The target is the PTS system glucose subfamily IIA subunit from Enterococcus aquimarinus.

Target sequence: MILFGLKRKETYVAFMAGKVLPLEMVKDPVFSKKIMGDGFAIEPTNGEVVAPCDGEIVTVFPTGHAYGLREKNGREILIHLGIDTVELKGKGFKPFVTEGQKVKAGDRLAEMDLELVKEAGKFTTSMLLFTTGEQVEVLKENQVVEINEKAVIQVK

Starting minibinder: MKKEEEEKILELLRKKYRMAWRFFRSAQKSGKPDDEDAEEAEKRWAEVLKLIRMLVEEIFEEDEE

Here is the predicted structure of the unmutated complex.
């Protein structure tokens, strides 16, 4: 029986395809100690990035390595692509959205060139973080998920 | 290392991050970022994150051994 928890509606899809990790397993203490908020990570198998939920794009970093999204319920999410990838100064990142744009879950946000990032010596591990302080339970820990896959996390 | 002290330090670092985040968001407002202002804000954001990482690595990961 496929049961994830019951009374909570599923509002978040996988923003990338890859292996799901709890933040505690990310090899950068800024993320693993939840400095930027609770959430989860994906070790990606493909560089395509989609919106995890419906919302409005409130931030597109100049380098295209991170994206801020605000949900209608007031939750805010930061999607951070790779680790220390701001240092690539935009190389390997292609944004598909602009500040103020409304998106639905599954809409394309960005593309990350996984090979270029790895060749530059950076981790491609990517994170979804709740910057408004929500707590997260990871439902598919250590599983490989497809892009847009449902029920990867549950917000408390 | 004492767990309650670790939590106090983490909360301070989260507060510092939130201040850097608000500054960055403020520089991004109005839709059309001046490339110089937005790039400068992003650099400051990245510097804060690097500093926080170094502090966390020194304080927490040094424990073992």
């Amino acid at each position: 029986m496929i049961l994830f928890g019951l009374k909570r509606k599923e509002t978040y899809v996988a923003f990338m395809a890859g292996k799901v990790l709890p933040l505690e397993m990310v090899k950068d203490p800024v993320f693993s100690k939840k400095i930027m908020g609770d959430g989860f990570a994906i070790e990606p198998t493909n560089g395509e990035v989609v919106a995890p939920c419906d919302g409005e794009i409130v931030t597109v970093f100049p380098t295209g390595h991170a994206y801020g999204l605000r949900e209608k319920n007031g939750r805010e999410i930061l999607i951070h692509l790779g680790i220390d990838t701001v240092e690539l100064k935009g190389k390997g990142f292609k944004p598909f959205v602009t500040e103020g744009q409304k998106v639905k879950a599954g809409d394309r946000l960005a593309e990350m060139d996984l090979e270029l990032v790895k060749e530059a010596g950076k981790f491609t591990t990517s994170m979804l973080l709740f910057t408004t302080g929500e707590q997260v339970e990871v439902l598919k820990e250590n599983q490989v998920v497809e892009i847009n896959e449902k029920a990867v996390i549950q917000v408390k | 290392m004492k767990k309650e002290e670790e939590e106090k330090i983490l909360e301070l670092l989260r507060k510092k991050y939130r201040m850097a985040w608000r500054f960055f968001r403020s520089a991004q407002k109005s839709g059309k970022p001046d490339d110089e202002d937005a790039e400068e804000a992003e650099k400051r954001w990245a510097e804060v994150l690097k500093l926080i990482r170094m502090l966390v690595e020194e304080i927490f990961e040094e424990d073992e051994e």

All structures and effects on binding here are computed predictions, presumably reasonable but not measured.

The binder first receives methionine in place of Trp21, valine in place of Arg25, tyrosine in place of Arg53 and lysine in place of Phe60. Predicted binding is greatly impaired. No reliable pose emerges, but the variant gives up the arginines that formed salt bridges with target Glu76, Asp28 and Asp84, a plausible cost.

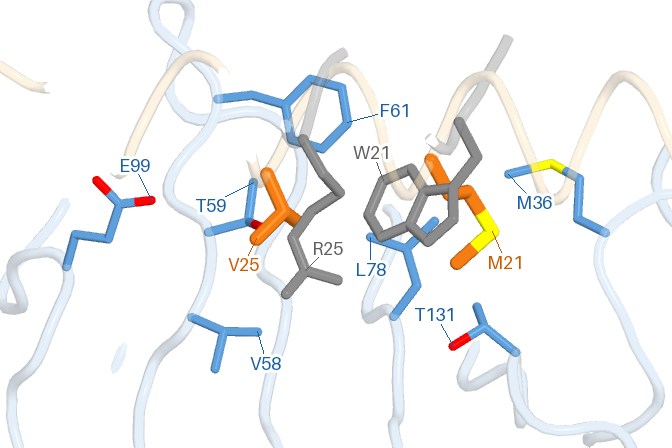
Binder Val25 and Met21 overlaid on the earlier pose near target Thr59 and Phe61, with old side chains gray, new ones orange and target residues blue. Each close-up shows one of several predicted models, with close polar atoms joined by dashes; only those that persist from model to model count as bonds in the text.

With phenylalanine in place of Tyr17, tryptophan in place of Glu39, phenylalanine in place of Trp45 and lysine in place of Arg53, the starting binder's hold is expected to tighten greatly. Trp39 rests against target Pro62 and Thr63, a loop the glutamate hardly reached, and Phe17 adds target Thr131. Lys53 keeps the salt bridges, while Phe45 retains only target Phe61. Added nonpolar contact may explain the gain, though no mutation is isolated. This variant becomes the incumbent, the design on which further mutations are made.

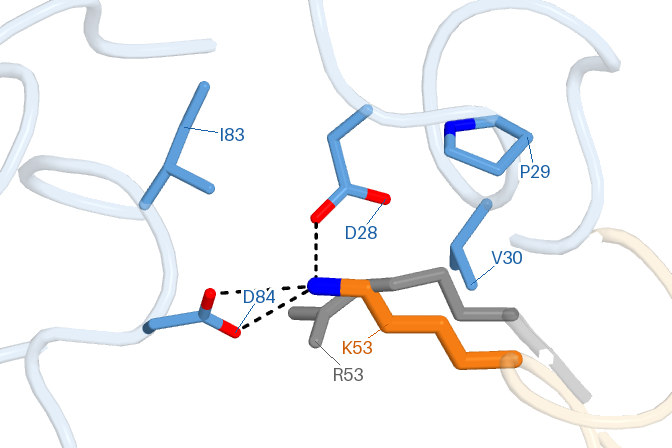
Lysine in place of binder Arg53, near target Asp28 and Asp84.

The variant with tryptophan in place of Leu10, histidine in place of Gln28, asparagine in place of Glu42 and methionine in place of Lys53 is predicted to bind far worse. Its placement is uncertain. Methionine cannot reproduce the lysine's salt bridges, and asparagine may miss the glutamate's hydrogen bonds to target Thr63.

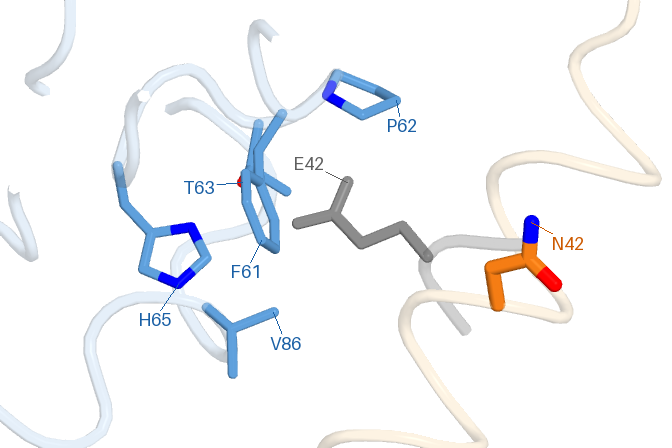
Asparagine in place of binder Glu42, overlaid on the earlier pose near target Thr63.

Tyrosine in place of Glu42, alone, is computed to be unfavorable for binding. The ring still lies against target Phe61, Pro62 and Val86, but the hydrogen bonds to the side chain and backbone of target Thr63 disappear. Bulk apparently cannot replace this polar anchor on the binder's second helix.

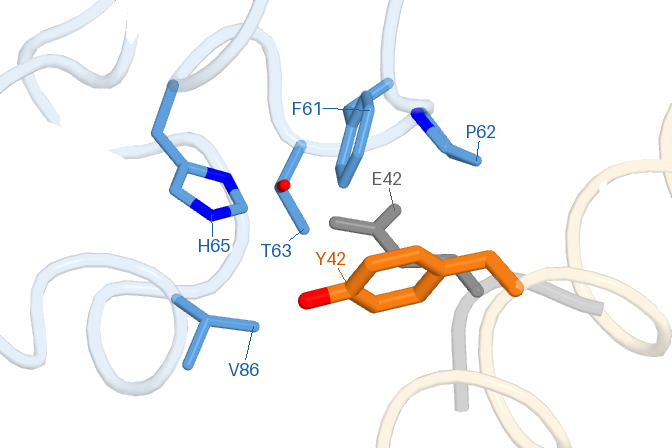
Tyrosine in place of binder Glu42, near target Phe61, Thr63 and His65.

The binder is changed by isoleucine in place of Leu10, phenylalanine in place of Arg14, serine in place of Glu42 and methionine in place of Glu57. A large predicted impairment follows. Phe14 finds target Met36 and Thr131 but forfeits the arginine's hydrogen bonds to the target backbone at Lys33 and Lys34. Ser42 touches only target Pro62. Both polar losses probably contribute.

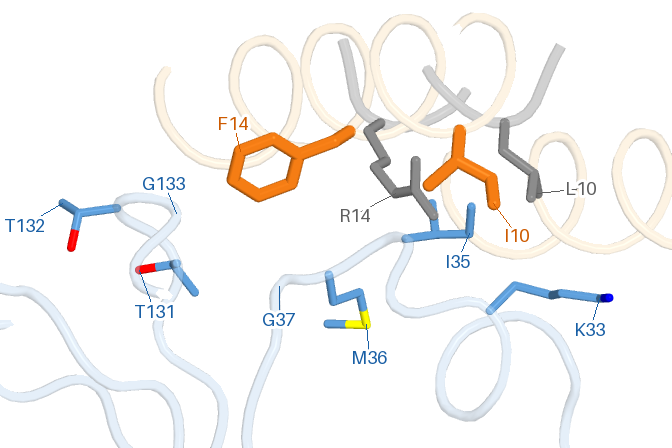
Phenylalanine and isoleucine in place of binder Arg14 and Leu10, near target Lys33, Ile35 and Met36.

Given lysine in place of Arg14, glutamate in place of Ala38, aspartate in place of Glu42 and threonine in place of Leu49, the modelled hold loosens sharply. There is no dependable structure to inspect. Aspartate keeps the charge but may be too short to bond with target Thr63.

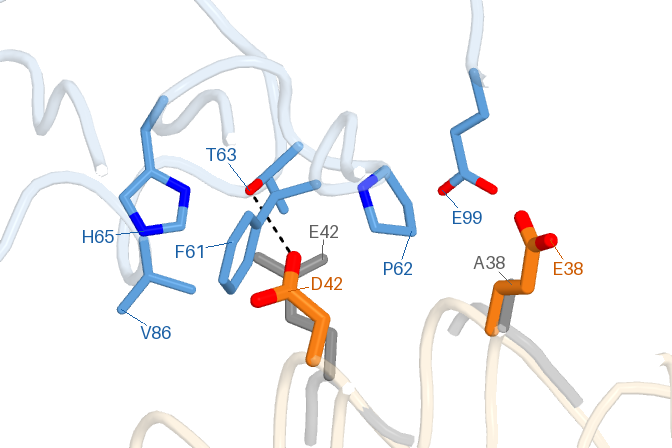
Aspartate and glutamate in place of binder Glu42 and Ala38, near target Thr63 and Glu99.

The variant carrying valine in place of Leu10, leucine in place of Arg14, threonine in place of Glu42 and arginine in place of Lys53 is expected to bind much worse. It cannot be placed with confidence. Arg53 formed salt bridges in the starting binder, so suspicion falls more on the hydrogen-bonding positions 14 and 42.

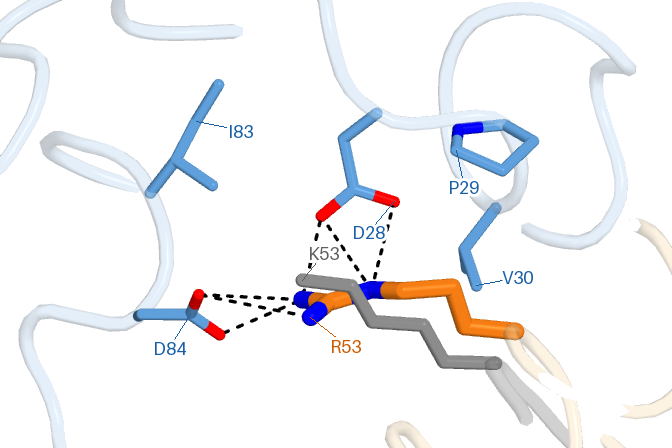
Arginine in place of binder Lys53, near target Asp28 and Asp84.

For tyrosine in place of Trp21, the predicted effect is favorable. On the binder's first helix, the smaller ring keeps target Thr59, Phe61 and Leu78 and adds Thr131, while binder Phe24 reaches target Pro62. Tyrosine may fit this partly polar patch more comfortably. This variant is the new incumbent.

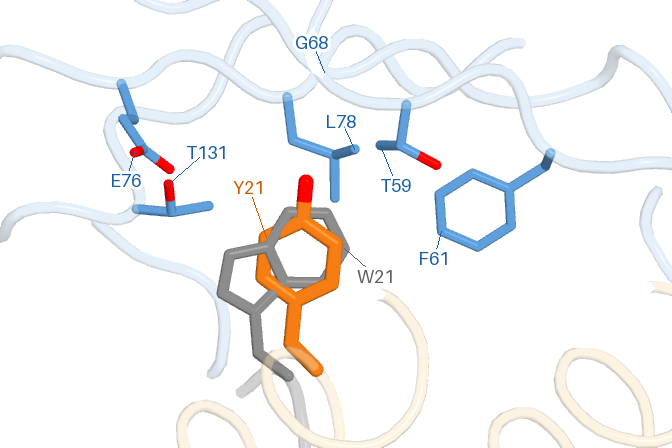
Tyrosine in place of binder Trp21, near target Phe61, Leu78 and Thr131.

The binder next takes leucine in place of Arg25, glutamate in place of Ala38, asparagine in place of Glu42 and alanine in place of Glu62. Computed binding is impaired. Leu25 still meets target Val58 and Thr59 but cannot pair with target Glu76. Asn42 loses the glutamate's hydrogen bonds, and Glu38 approaches target Glu99, which probably repels it.

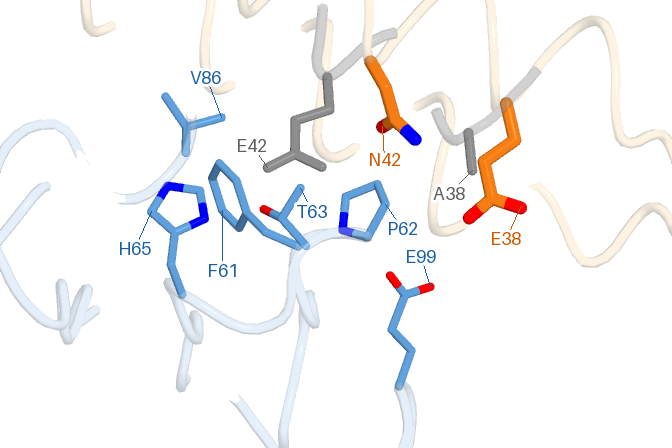
Asparagine and glutamate in place of binder Glu42 and Ala38, near target Pro62 and Glu99.

With glycine in place of Leu49, threonine in place of Ile52, arginine in place of Lys53 and methionine in place of Phe60, the hold is predicted to loosen. The salt bridges survive, but binder positions 49 and 52 no longer press against target Met36 and Ile35. Uncovering these hydrophobic residues is a likely cost, and glycine may also weaken the helix.

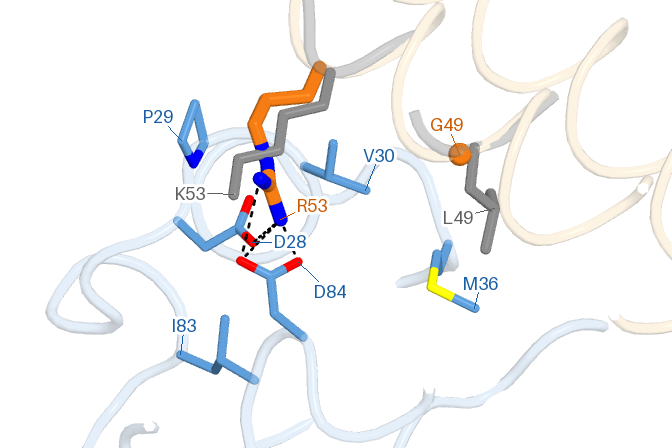
Arginine and glycine in place of binder Lys53 and Leu49, near target Asp28, Val30 and Met36.

The variant with valine in place of Phe60 is expected to bind about as well as the incumbent. Near the end of the second helix, valine keeps target Lys33 and adds Pro29, so a ring seems unnecessary. The incumbent stays, as it does after any tie.

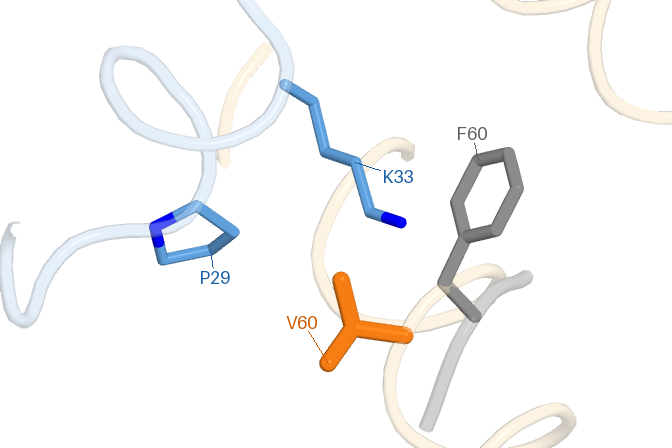
Valine in place of binder Phe60, near target Pro29 and Lys33.

Together, methionine in place of Leu10, lysine in place of Arg14, leucine in place of Gln28 and isoleucine in place of Glu57 are computed to be neutral. Lys14 stays against target Ile35 without the arginine's backbone hydrogen bonds, so these appear dispensable here. Leu28 trades hydrogen bonds to target Thr59 and Val60 for contact with neighboring Pro62.

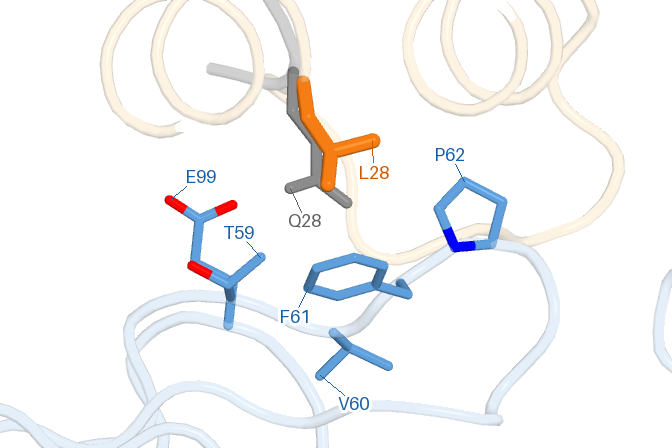
Leucine in place of binder Gln28, near target Thr59, Val60 and Pro62.

The binder is changed by tryptophan in place of Phe24, lysine in place of Ala46, glutamine in place of Glu57 and serine in place of Glu64. Predicted binding suffers. Trp24 shifts from target Pro62 to Thr59, perhaps displacing binder Gln28, whose hydrogen bonds vanish. Lys46 also loses the alanine's contact with hydrophobic target Val86.

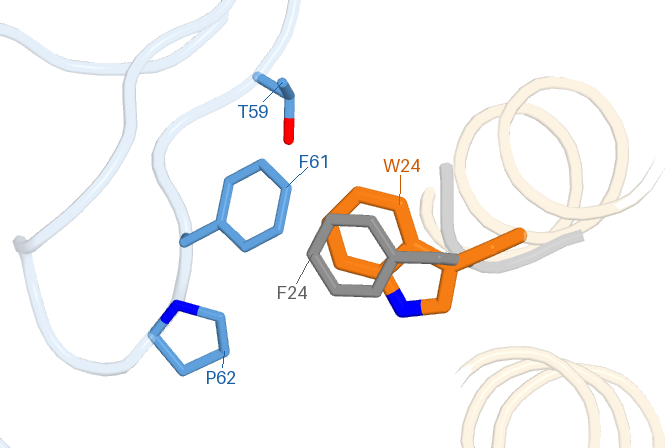
Tryptophan in place of binder Phe24, near target Thr59, Phe61 and Pro62.

With proline in place of Leu13, the modelled hold stays about the same. Either residue touches target Ile35. Proline usually disrupts a helix, and the contacts do not clearly explain this tolerance.

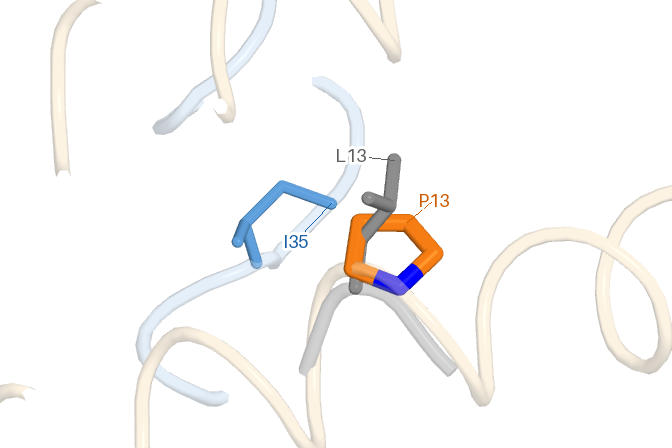
Proline in place of binder Leu13, near target Ile35.

The variant with methionine in place of Gln28 is predicted to bind about equally well. Like leucine, methionine leans on target Pro62 and gives up the hydrogen bonds to target Thr59 and Val60, apparently an even trade.

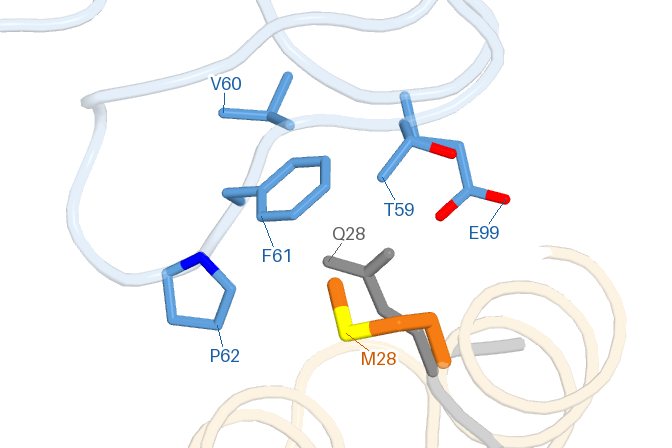
Methionine in place of binder Gln28, near target Thr59, Val60 and Pro62.

Combining methionine in place of Gln28, glycine in place of Pro33, glutamine in place of Ala38 and methionine in place of Leu49 is favorable for predicted binding. Met49 meets target Met36 as leucine did, Gln38 only grazes target Pro62, and Gly33, in the binder's loop, makes no lasting contact. Met28 alone was neutral, so the gain presumably needs at least one companion, but the contacts do not reveal which. All four pass into the new incumbent.

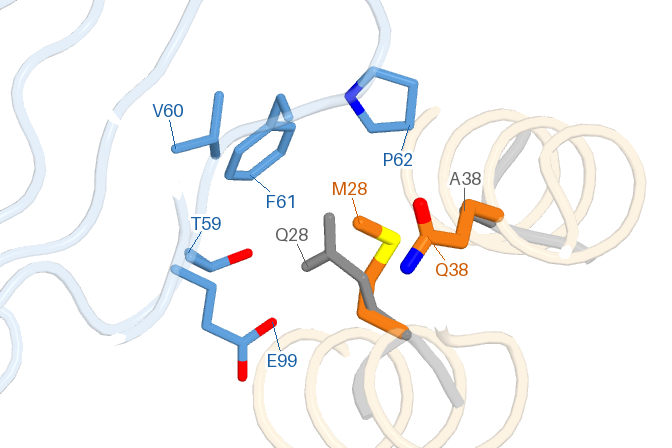
Methionine and glutamine in place of binder Gln28 and Ala38, near target Pro62 and Glu99.

The binder receives phenylalanine in place of Arg14, glutamine in place of Phe45, valine in place of Ala46 and phenylalanine in place of Glu57. Severe impairment is predicted. No trustworthy pose results, though removing the ring that lay against target Phe61 and the charged side chain at binder position 14 could both hurt.

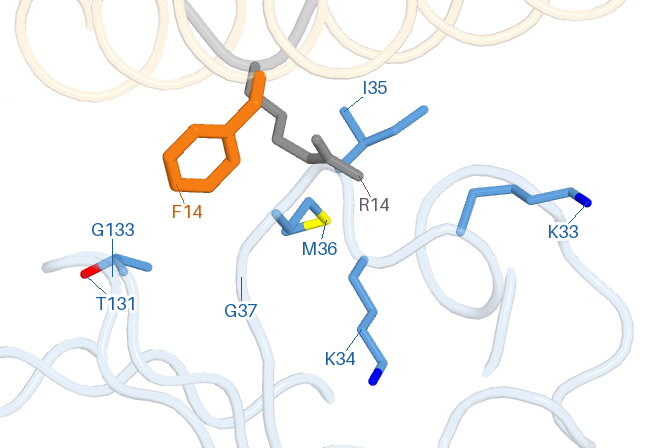
Phenylalanine in place of binder Arg14, near target Lys33, Lys34 and Ile35.

Given aspartate in place of Arg25, leucine in place of Ala46, tryptophan in place of Met49 and aspartate in place of Phe60, the hold is expected to loosen greatly. Asp25 hydrogen-bonds to target Thr59 but reverses the charge that paired with target Glu76, a likely penalty. Trp49 adds target Val30 and Phe31, and Asp60 forms a salt bridge with target Lys33, yet these gains do not rescue the variant.

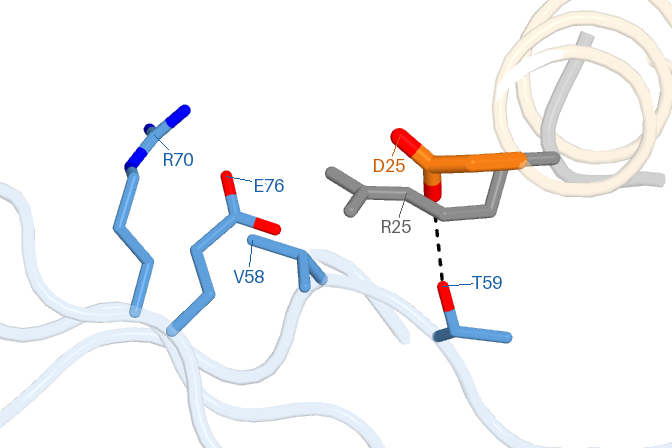
Aspartate in place of binder Arg25, near target Thr59, Arg70 and Glu76.

The best design overall, predicted to bind far better than the start, carries Phe17, Tyr21, Met28, Gly33, Gln38, Trp39, Phe45, Met49 and Lys53.

Final sequence: MKKEEEEKILELLRKKFRMAYRFFRSAMKSGKGDDEDQWEAEKRFAEVMKLIKMLVEEIFEEDEE

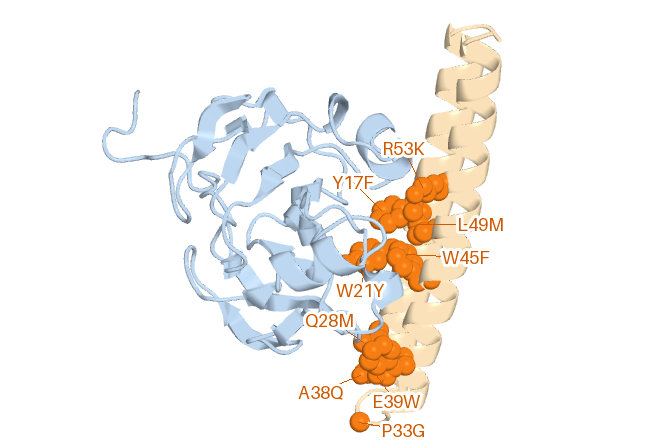
The final complex, with the target pale blue, the binder pale orange and side chains that differ from the start as orange spheres.

Against this target, the predictions favor a hydrophobic face with charged anchors. Aromatic residues at binder positions 21, 24, 39 and 45 cover the target around Phe61 and Pro62, with tyrosine preferred to tryptophan at 21. Nonpolar residues at binder positions 17, 49 and 52 cover target Ile35 and Met36. The best-supported anchor is binder Glu42, hydrogen-bonded to target Thr63 and His65: every variant replacing it fares worse. Combined mutations also suggest keeping binder Arg25 for target Glu76, lysine or arginine at 53 for target Asp28 and Asp84, and a long basic side chain at 14. Binder positions 28 and 60 are more forgiving. The predictions argue against acids at binder positions 25 and 38, enlarging Ala46, and shrinking 49 and 52, although each of these warnings comes from variants with several mutations.